Mutating a minibinder against an Ohr family peroxiredoxin

Target, an Ohr family peroxiredoxin from Pseudomonadota: FLDVKLPQPHPAAENLFAAAWSACYIGAIQLAAGQRKVKLASEPEVDAEIDLNQAGGAFFLSARLNVRVPGVEREVAQQLIEAAHGICPYSTAVHGNIDVMTTLV

Starting minibinder: SSEAAEETLKELKNDPEGKKLGKEMEKQLKLLEEKTSPHEAEVLAPAVAPNARMMFQLIKMGGDEDEVIDMFKKNVQRLIDAAS

Modelled complex:
Amino acid sequence: FLDVKLPQPHPAAENLFAAAWSACYIGAIQLAAGQRKVKLASEPEVDAEIDLNQAGGAFFLSARLNVRVPGVEREVAQQLIEAAHGICPYSTAVHGNIDVMTTLV
Amino acid sequence: SSEAAEETLKELKNDPEGKKLGKEMEKQLKLLEEKTSPHEAEVLAPAVAPNARMMFQLIKMGGDEDEVIDMFKKNVQRLIDAAS
Repeated sequence: FLDVKLPQPHPAAENLFAAAWSACYIGAIQLAAGQRKVKLASEPEVDAEIDLNQAGGAFFLSARLNVRVPGVEREVAQQLIEAAHGICPYSTAVHGNIDVMTTLV
Repeated sequence: SSEAAEETLKELKNDPEGKKLGKEMEKQLKLLEEKTSPHEAEVLAPAVAPNARMMFQLIKMGGDEDEVIDMFKKNVQRLIDAAS
């Protein structure tokens, strides 16, 4: 469930969901790298920004994932990110249901 | 959620390649419960099992077990830090 104050500067429920997603997405990048035999220079960084939106009587989420994959060429990093979306259970759980924008930074 | 974690622990502990990771997952779930409120732990604990399963796949693919377990521990630490 969510502890919601809209719009909120620091909502606890959305922060916890963001943390769970970020941790799993990092694991998914690490697995994707292993599958492709790509060595990561350091741990990937994922900053998940979750917005709680309202339209009429309905509440819905949208997300921005800002991803850094250190020591990996940008084209390879993009491939890992794409693969990670297919691995990460949070990404697959929300697929087709909310807007998710992933940016390689 | 708690049932998924129990199932994951059982699978890891019953697989020779998963035993060390399974013991670490059990320690990390306990640590999460110790470092967070009951509500925070309830929300965050369900993320531990999929992390463990992904790390288990790395081990099964020939990844260095100690290095992969270190990745797992760091991923759980991110959950704990978010609750702080």

All structures and binding changes described here were computed, and none was observed in an experiment.

1. The first candidate made N51Y and M54V in the binder's third helix. Asn51 had only grazed the target's Ala23, Cys24 and Gly27, while Met54 lay across its Cys24, Gly27, Ala28, Leu31 and Ile87. Predicted binding was much weaker, and no reliable complex emerged. Tyrosine may have been too bulky, or valine too short to replace methionine. The starting sequence remained the working design.

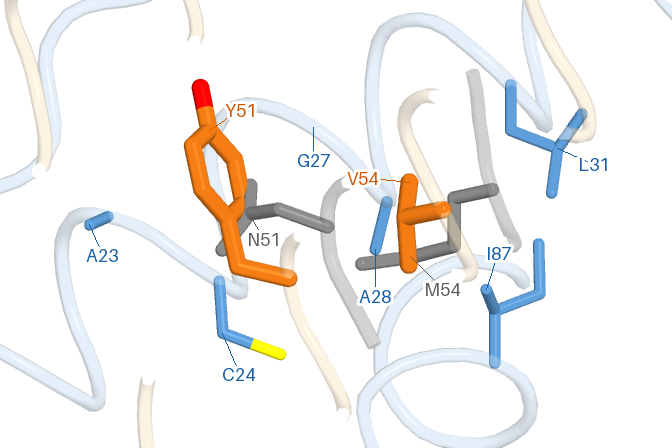
N51Y and M54V near the target's Cys24, Gly27 and Leu31, with old side chains gray, new ones orange and target residues blue. These views use one predicted model apiece and draw its polar contacts as dashes; the text follows the consensus of the predictions, so the two can differ.

2. R78E reversed the charge of a fourth-helix residue that touched the target's Ile26 and formed a salt bridge with its Glu43. Predicted affinity was about the same, and the mutation was not kept. Glu78 still reached Ile26 but now sat near Glu43's like charge, suggesting that the salt bridge had contributed little.

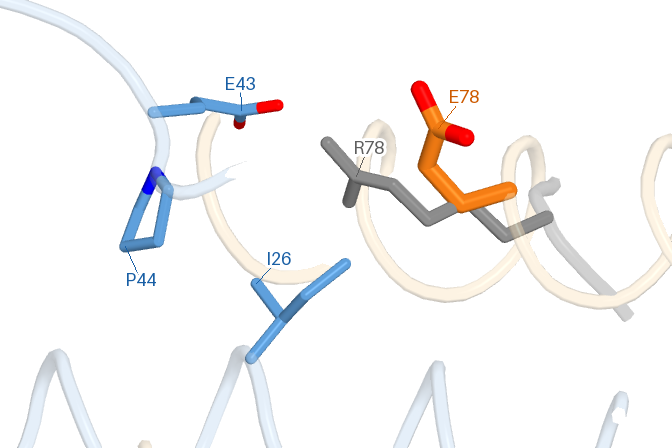
R78E beside the target's Ile26 and Glu43.

3. L58Y and M61H put rings into the third helix, where Leu58 had rested against the target's Gln30 and Leu31, and Met61 against its Gly34 and Gln35. This candidate ranked far lower and was dropped. Its position on the target was uncertain, but rigid rings plausibly fitted this helical surface less well than aliphatic chains.

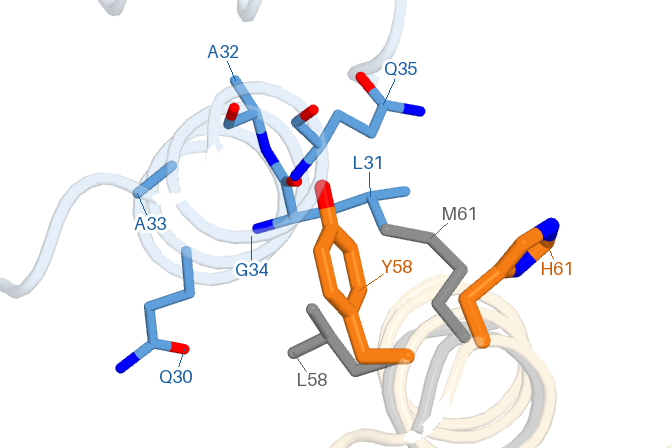
L58Y and M61H, overlaid on the working design's pose, near the target's Gln30, Leu31, Gly34 and Gln35.

4. Next came L44F and N75D. The binder's Leu44 had touched the target's Leu16, and its Asn75 had hydrogen-bonded to the target's Gln30. The predicted effect was negative, so both were discarded. Phe44 reached Ala19 as well as Leu16, but Asp75 lost the hydrogen bond and brought a negative charge near Glu43. That polar mismatch may have outweighed any hydrophobic gain.

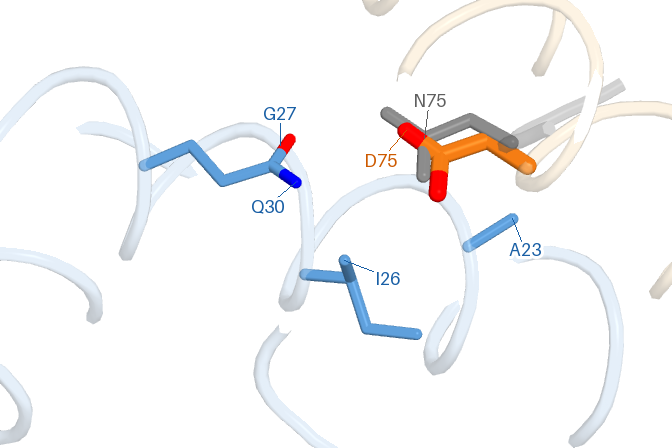
N75D with the target's Ala23, Ile26, Gly27 and Gln30.

5. L58M and M71L traded side chain types between the binder's two contact helices. Both old residues had leaned on the target's Gln30, and Leu58 also on its Leu31. The candidate was a poorer predicted binder and was set aside. The new side chains kept the same partners, so the contacts offered no clear explanation.

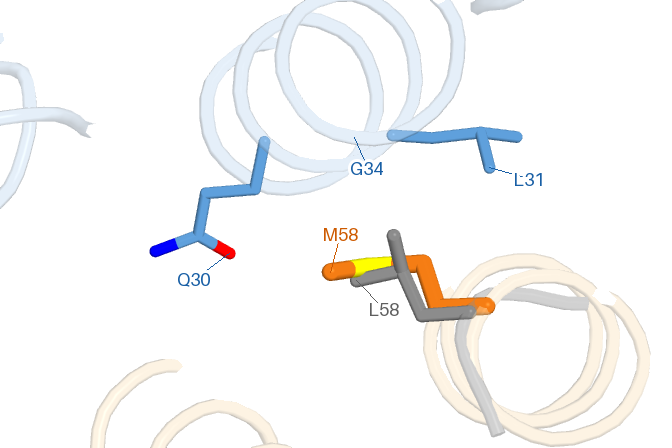
L58M next to the target's Gln30, Leu31 and Gly34.

6. A47M and P50Y enlarged two third-helix residues. Ala47 had sat against the target's Ala20 and Tyr90, and Pro50 against its Cys24 and Pro89. Predicted affinity was far lower, and neither mutation stayed. No trustworthy placement was found. Small side chains let helices approach closely, and either replacement might have wedged the proteins apart.

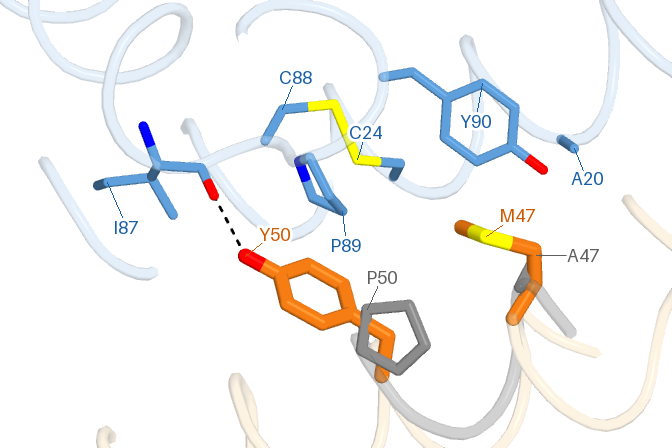
A47M and P50Y facing the target's Ala20, Cys24, Pro89 and Tyr90.

7. This candidate paired N51V, at a residue brushing the target's Ala23, Cys24 and Gly27, with L58Q, at one covering its Gln30 and Leu31. Its rank hardly moved, and the working design stood. Val51 remained a marginal contact, and Gln58 kept leucine's partners, suggesting that a neutral polar chain could serve there. The binder's Asn75 shifted its hydrogen bond from the target's Gln30 to the backbone of Ala23.

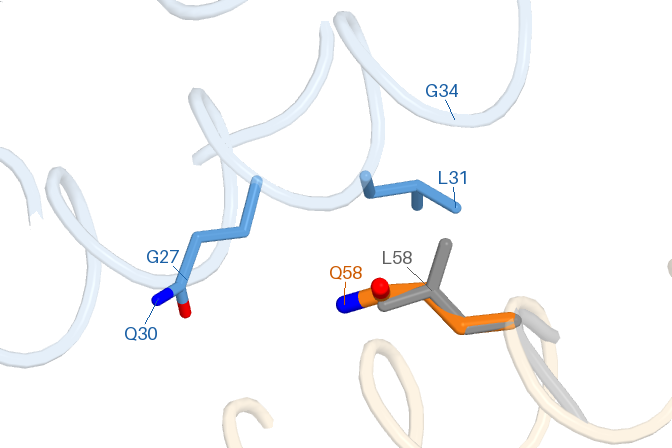
L58Q alongside the target's Gln30 and Leu31.

8. L58E alone replaced the binder leucine lying on the target's Gln30 and Leu31. The predicted effect was strongly negative, with no dependable bound structure, and leucine stayed. Glutamate resembles the glutamine tolerated in candidate 7, so charge was the likely problem: a carboxylate pressed against Leu31 would give up water without gaining a compensating partner.

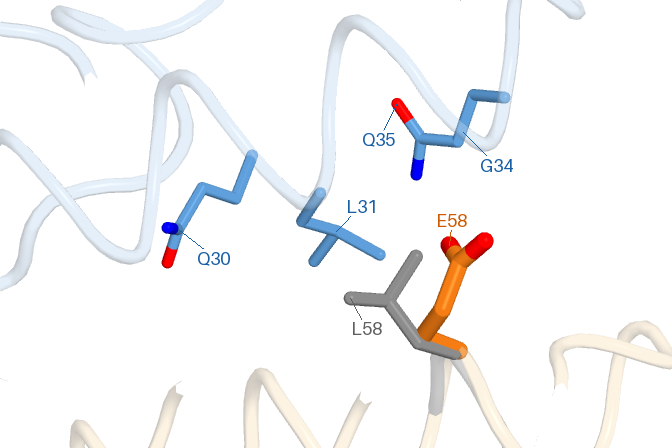
L58E, overlaid on the working design's pose, by the target's Gln30 and Leu31.

9. R78K exchanged one positive side chain for another where the binder's arginine met the target's Ile26 and Glu43. Predicted binding was essentially unchanged, and arginine was retained. Lys78 preserved the Ile26 contact without the salt bridge. Like candidate 2, this implied that pairing position 78 with Glu43 was dispensable.

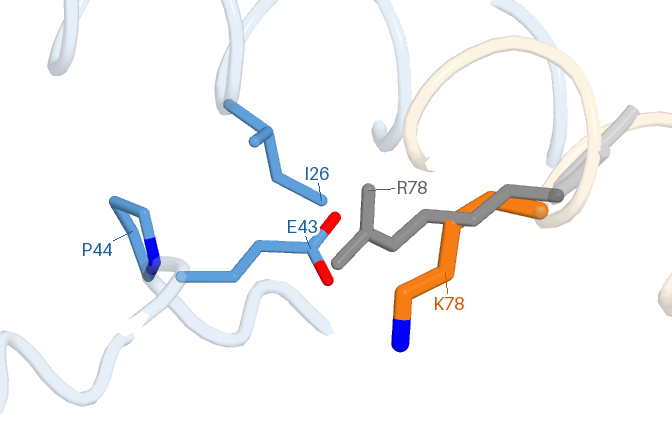
R78K near the target's Ile26 and Glu43.

10. A47Y and M71S enlarged one binder residue and shrank another. Ala47 had adjoined the target's Ala20 and Tyr90, and Met71 its Gln30. The result was a much poorer predicted binder, which was abandoned. It could not be placed with confidence. Crowding at 47 would fit candidate 6, though losing methionine's reach could also have mattered.

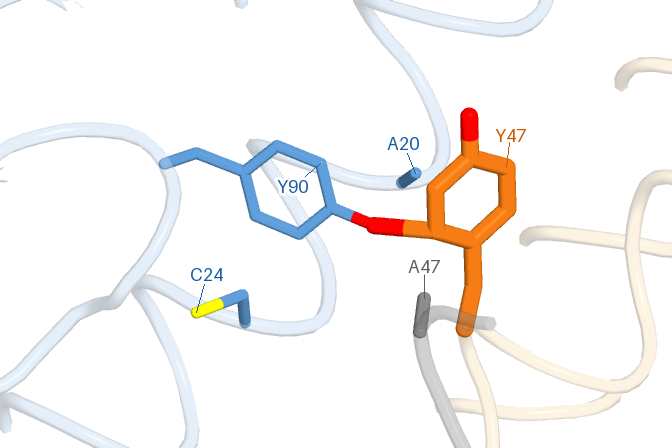
A47Y opposite the target's Ala20, Cys24 and Tyr90.

11. P50A removed a proline from the binder's third helix, where it had contacted the target's Cys24 and Pro89. The candidate ranked higher and became the working design. Ala50 only skimmed those residues, and the binder's Val43 lost touch with the target's Leu16, so extra contact was not the apparent cause. Alanine restores a backbone NH that proline lacks, and may have relaxed the helix while staying small.

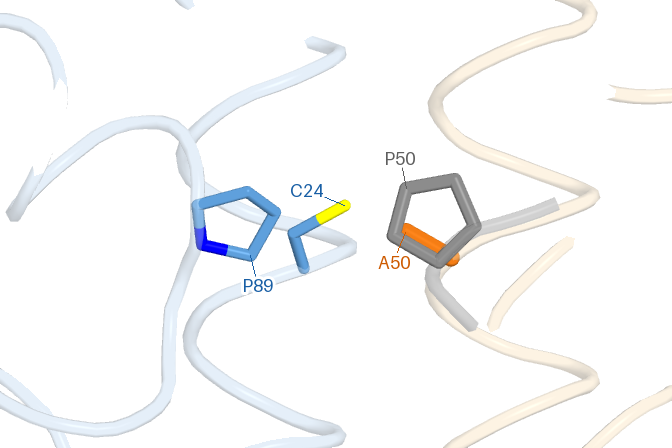
P50A with the target's Cys24 and Pro89.

12. L44I and M55S altered third-helix residues that touched the target's Leu16 and Gly27, respectively. Predicted binding was much weaker, and the pair was rejected. Ile44 still met Leu16, but Ser55 made no lasting contact. The binder also lost Asn51's hydrogen bond to the Ala23 backbone and Ala82's contact with Ala19. Serine may have left a gap over the glycine, and both replacements are less favorable in helices.

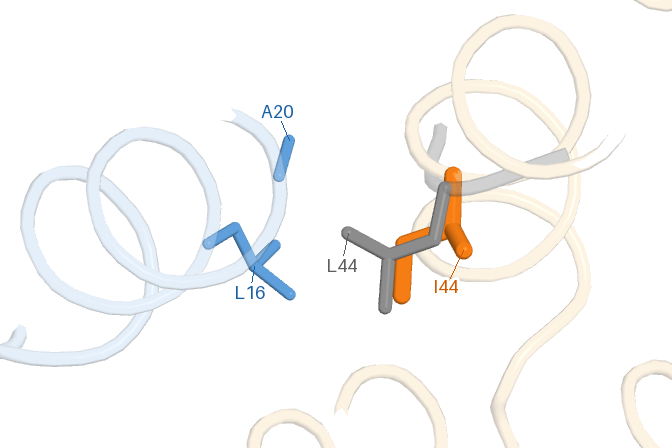
L44I near the target's Leu16 and Ala20.

13. M55Y changed the binder methionine over the target's Gly27, while A83V enlarged a fourth-helix residue just within reach of its Leu16 and Ala19. Predicted affinity was higher, and both joined the working design. Tyr55 lay against Gln30 and hydrogen-bonded to it, and Val83 settled onto Leu16. The binder's Asn75 moved its hydrogen bond from Gln30 to the Ala23 backbone, which Asn51 released. Either mutation could have helped, since each suited its partner's chemistry.

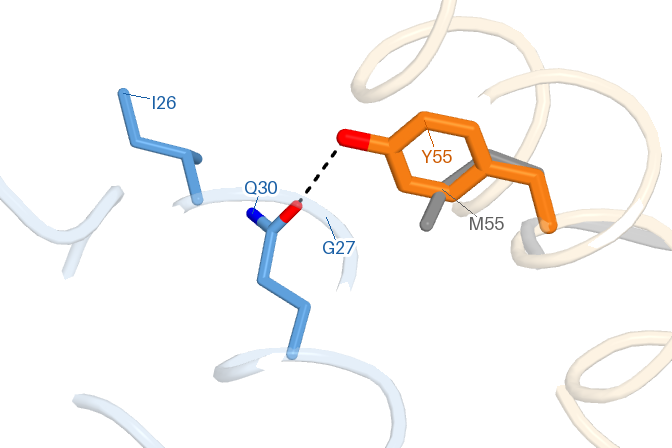
M55Y beside the target's Ile26, Gly27 and Gln30.

14. Y55F and M71R changed two binder residues in contact with the target's Gln30, one of them through a hydrogen bond. The candidate ranked lower and was not adopted. Phe55 covered Gly27 and Gln30 but had no hydroxyl for that bond, while Arg71 made only glancing contact with Gln30 and Glu43. The loss could have come from the missing hydroxyl, the looser fit at 71, or both.

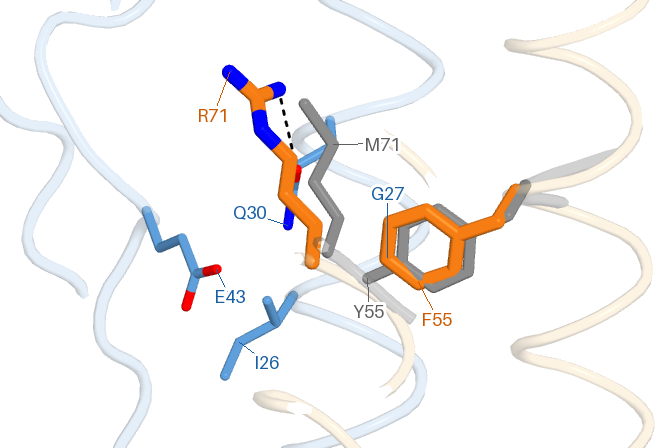
Y55F and M71R around the target's Gly27, Gln30 and Glu43.

15. E40V and R78H replaced two charged binder residues. Glu40, in the third helix, had lain against the target's Leu16, and Arg78 against its Ile26. The predicted effect was positive, and both were carried forward. Val40 touched Pro11 as well as Leu16, giving that greasy patch a nonpolar partner. His78 hydrogen-bonded to Ser22 and nestled against Ser22, Ala23 and Ile26. Both looked like better matches, though their contributions could not be separated.

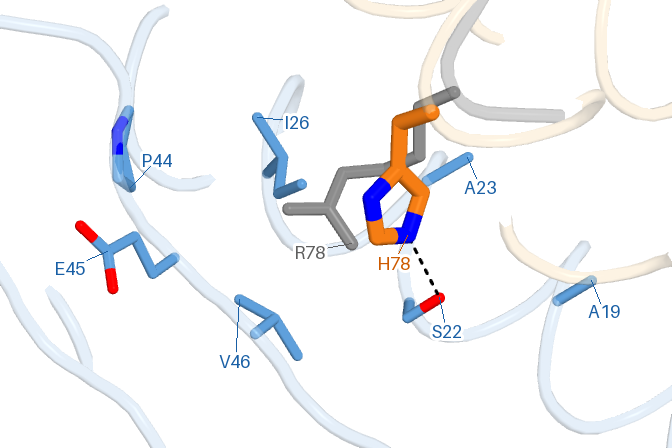
R78H among the target's Ser22, Ala23 and Ile26.

16. L58I and E67D were conservative swaps. The binder's Leu58 had contacted the target's Gln30 and Leu31, while Glu67, in the fourth helix, scarcely reached its Lys39. The candidate was an about equally good predicted binder, so the working design was left alone. Ile58 kept both partners and Asp67 had no steady one, suggesting that isoleucine fitted and that position 67 was peripheral.

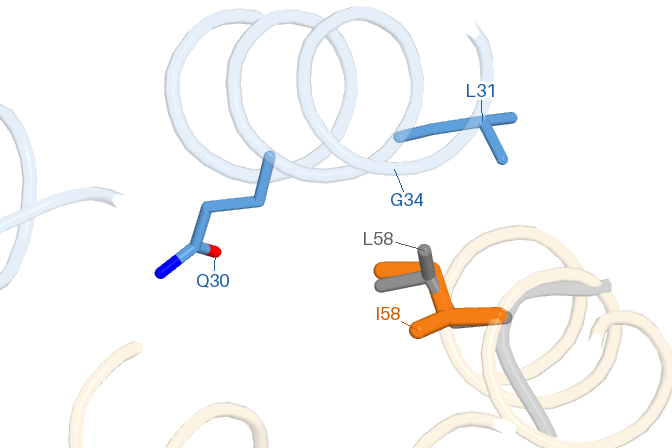
L58I against the target's Gln30 and Leu31.

17. K74R changed a fourth-helix lysine that by now formed a salt bridge with the target's Glu43. Predicted affinity held roughly level, and lysine stayed. Arg74 maintained the bridge, so either positive side chain seemed adequate beside this acidic loop residue.

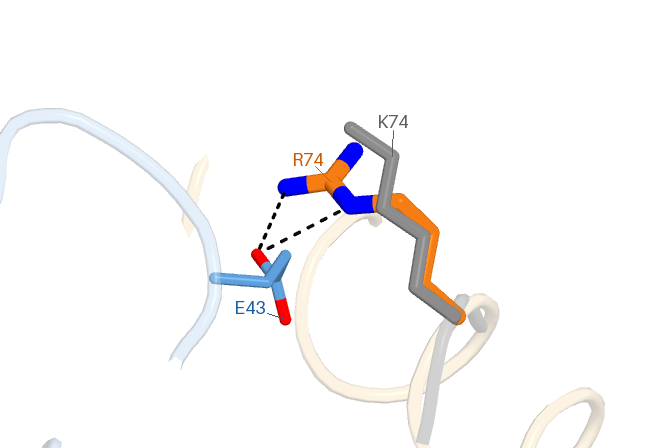
K74R with the target's Glu43.

18. A47R and L79F added bulk to both contact helices. The binder's Ala47 had touched the target's Ala20, and Leu79 its Ala19 and Ala23. The candidate ranked far lower and was discarded. Arg47 met Tyr90 instead, and Phe79 added Ala20 to its partners. However, the binder's His78 lost its hydrogen bond to Ser22, and Gln57 slipped off Leu31. Extra volume over the target's alanines may have disturbed the wider fit.

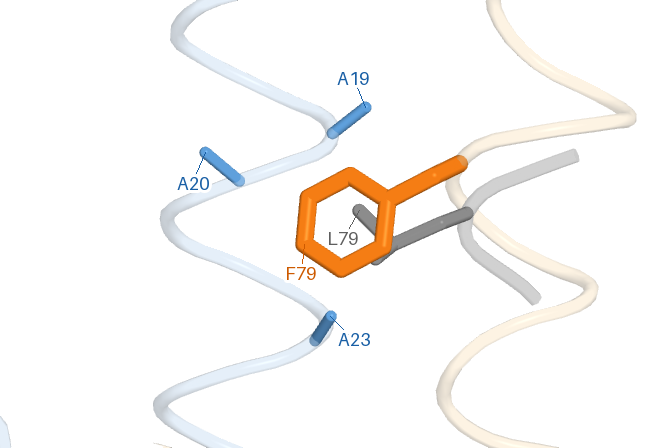
L79F over the target's Ala19, Ala20 and Ala23.

19. Y55M and H78R restored two starting residues. The binder's Tyr55 had hydrogen-bonded to the target's Gln30, and His78 to its Ser22 while also touching Ala23 and Ile26. Predicted binding was weaker, so the working design was kept. Met55 returned to Gly27, and Arg78 touched Ile26 and formed a salt bridge with Glu43. Because Val40 and Val83 were still present, this supported a benefit from at least one of the two rings.

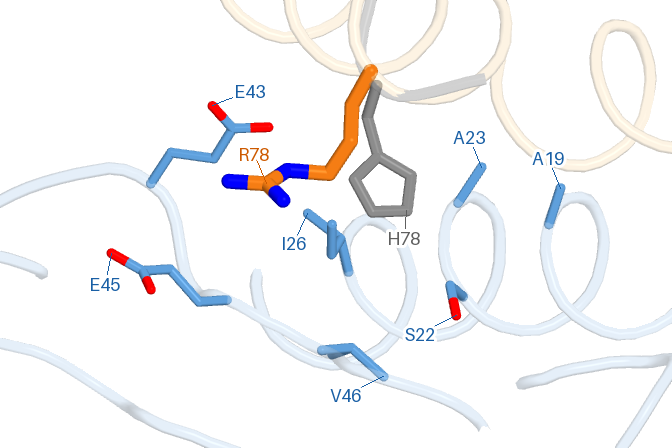
H78R near the target's Ser22, Ile26 and Glu43.

The best design was candidate 15, carrying E40V, P50A, M55Y, R78H and A83V. It was a far better predicted binder than the start, with a confidently modelled interface.

Final sequence: SSEAAEETLKELKNDPEGKKLGKEMEKQLKLLEEKTSPHVAEVLAPAVAANARMYFQLIKMGGDEDEVIDMFKKNVQHLIDAVS

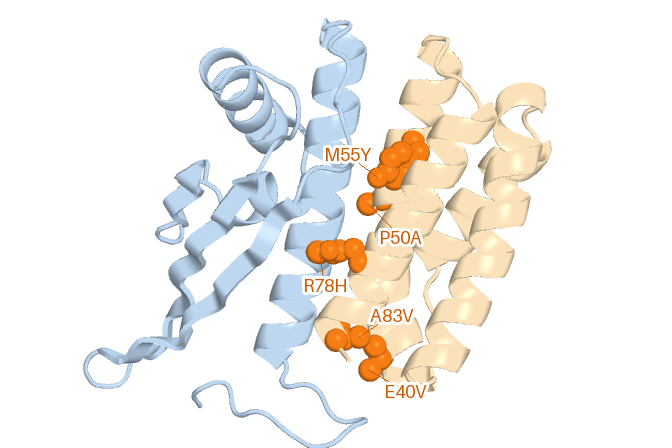
The final complex, with the target pale blue, the binder pale orange and the mutated side chains as orange spheres.

Overall, the predictions favored two binder helices lying close against the target's helical face. Nonpolar residues at binder positions 40, 44 and 83 suited the target's Leu16. Met54 covered the target's Gly27, Ala28, Leu31 and Pro89, while Met61 extended the interface to Gly34 and Gln35. Position 58 appeared to need an uncharged side chain of about leucine's size. Near the target's Ala19, Ala20, Ala23 and Cys24, the preference was for modest bulk: alanine at 47 and 50, asparagine at 51 and leucine at 79. Of the retained mutations, only P50A was tested alone.

The favored polar contacts were hydrogen bonds from the binder's Tyr55 to Gln30, His78 to Ser22 and Asn75 to the Ala23 backbone. Lysine or arginine at 74 paired with the target's Glu43, whereas a salt bridge from 78 brought no evident benefit. The clearest thing to avoid was glutamate at 58. With less certainty, because they came in pairs, the predictions also disfavored large residues at 47, 50 and 51, rings at 58 and 61, short residues at 54 and 55, aspartate at 75, and replacing the Met71 that rested on the target's Gln30.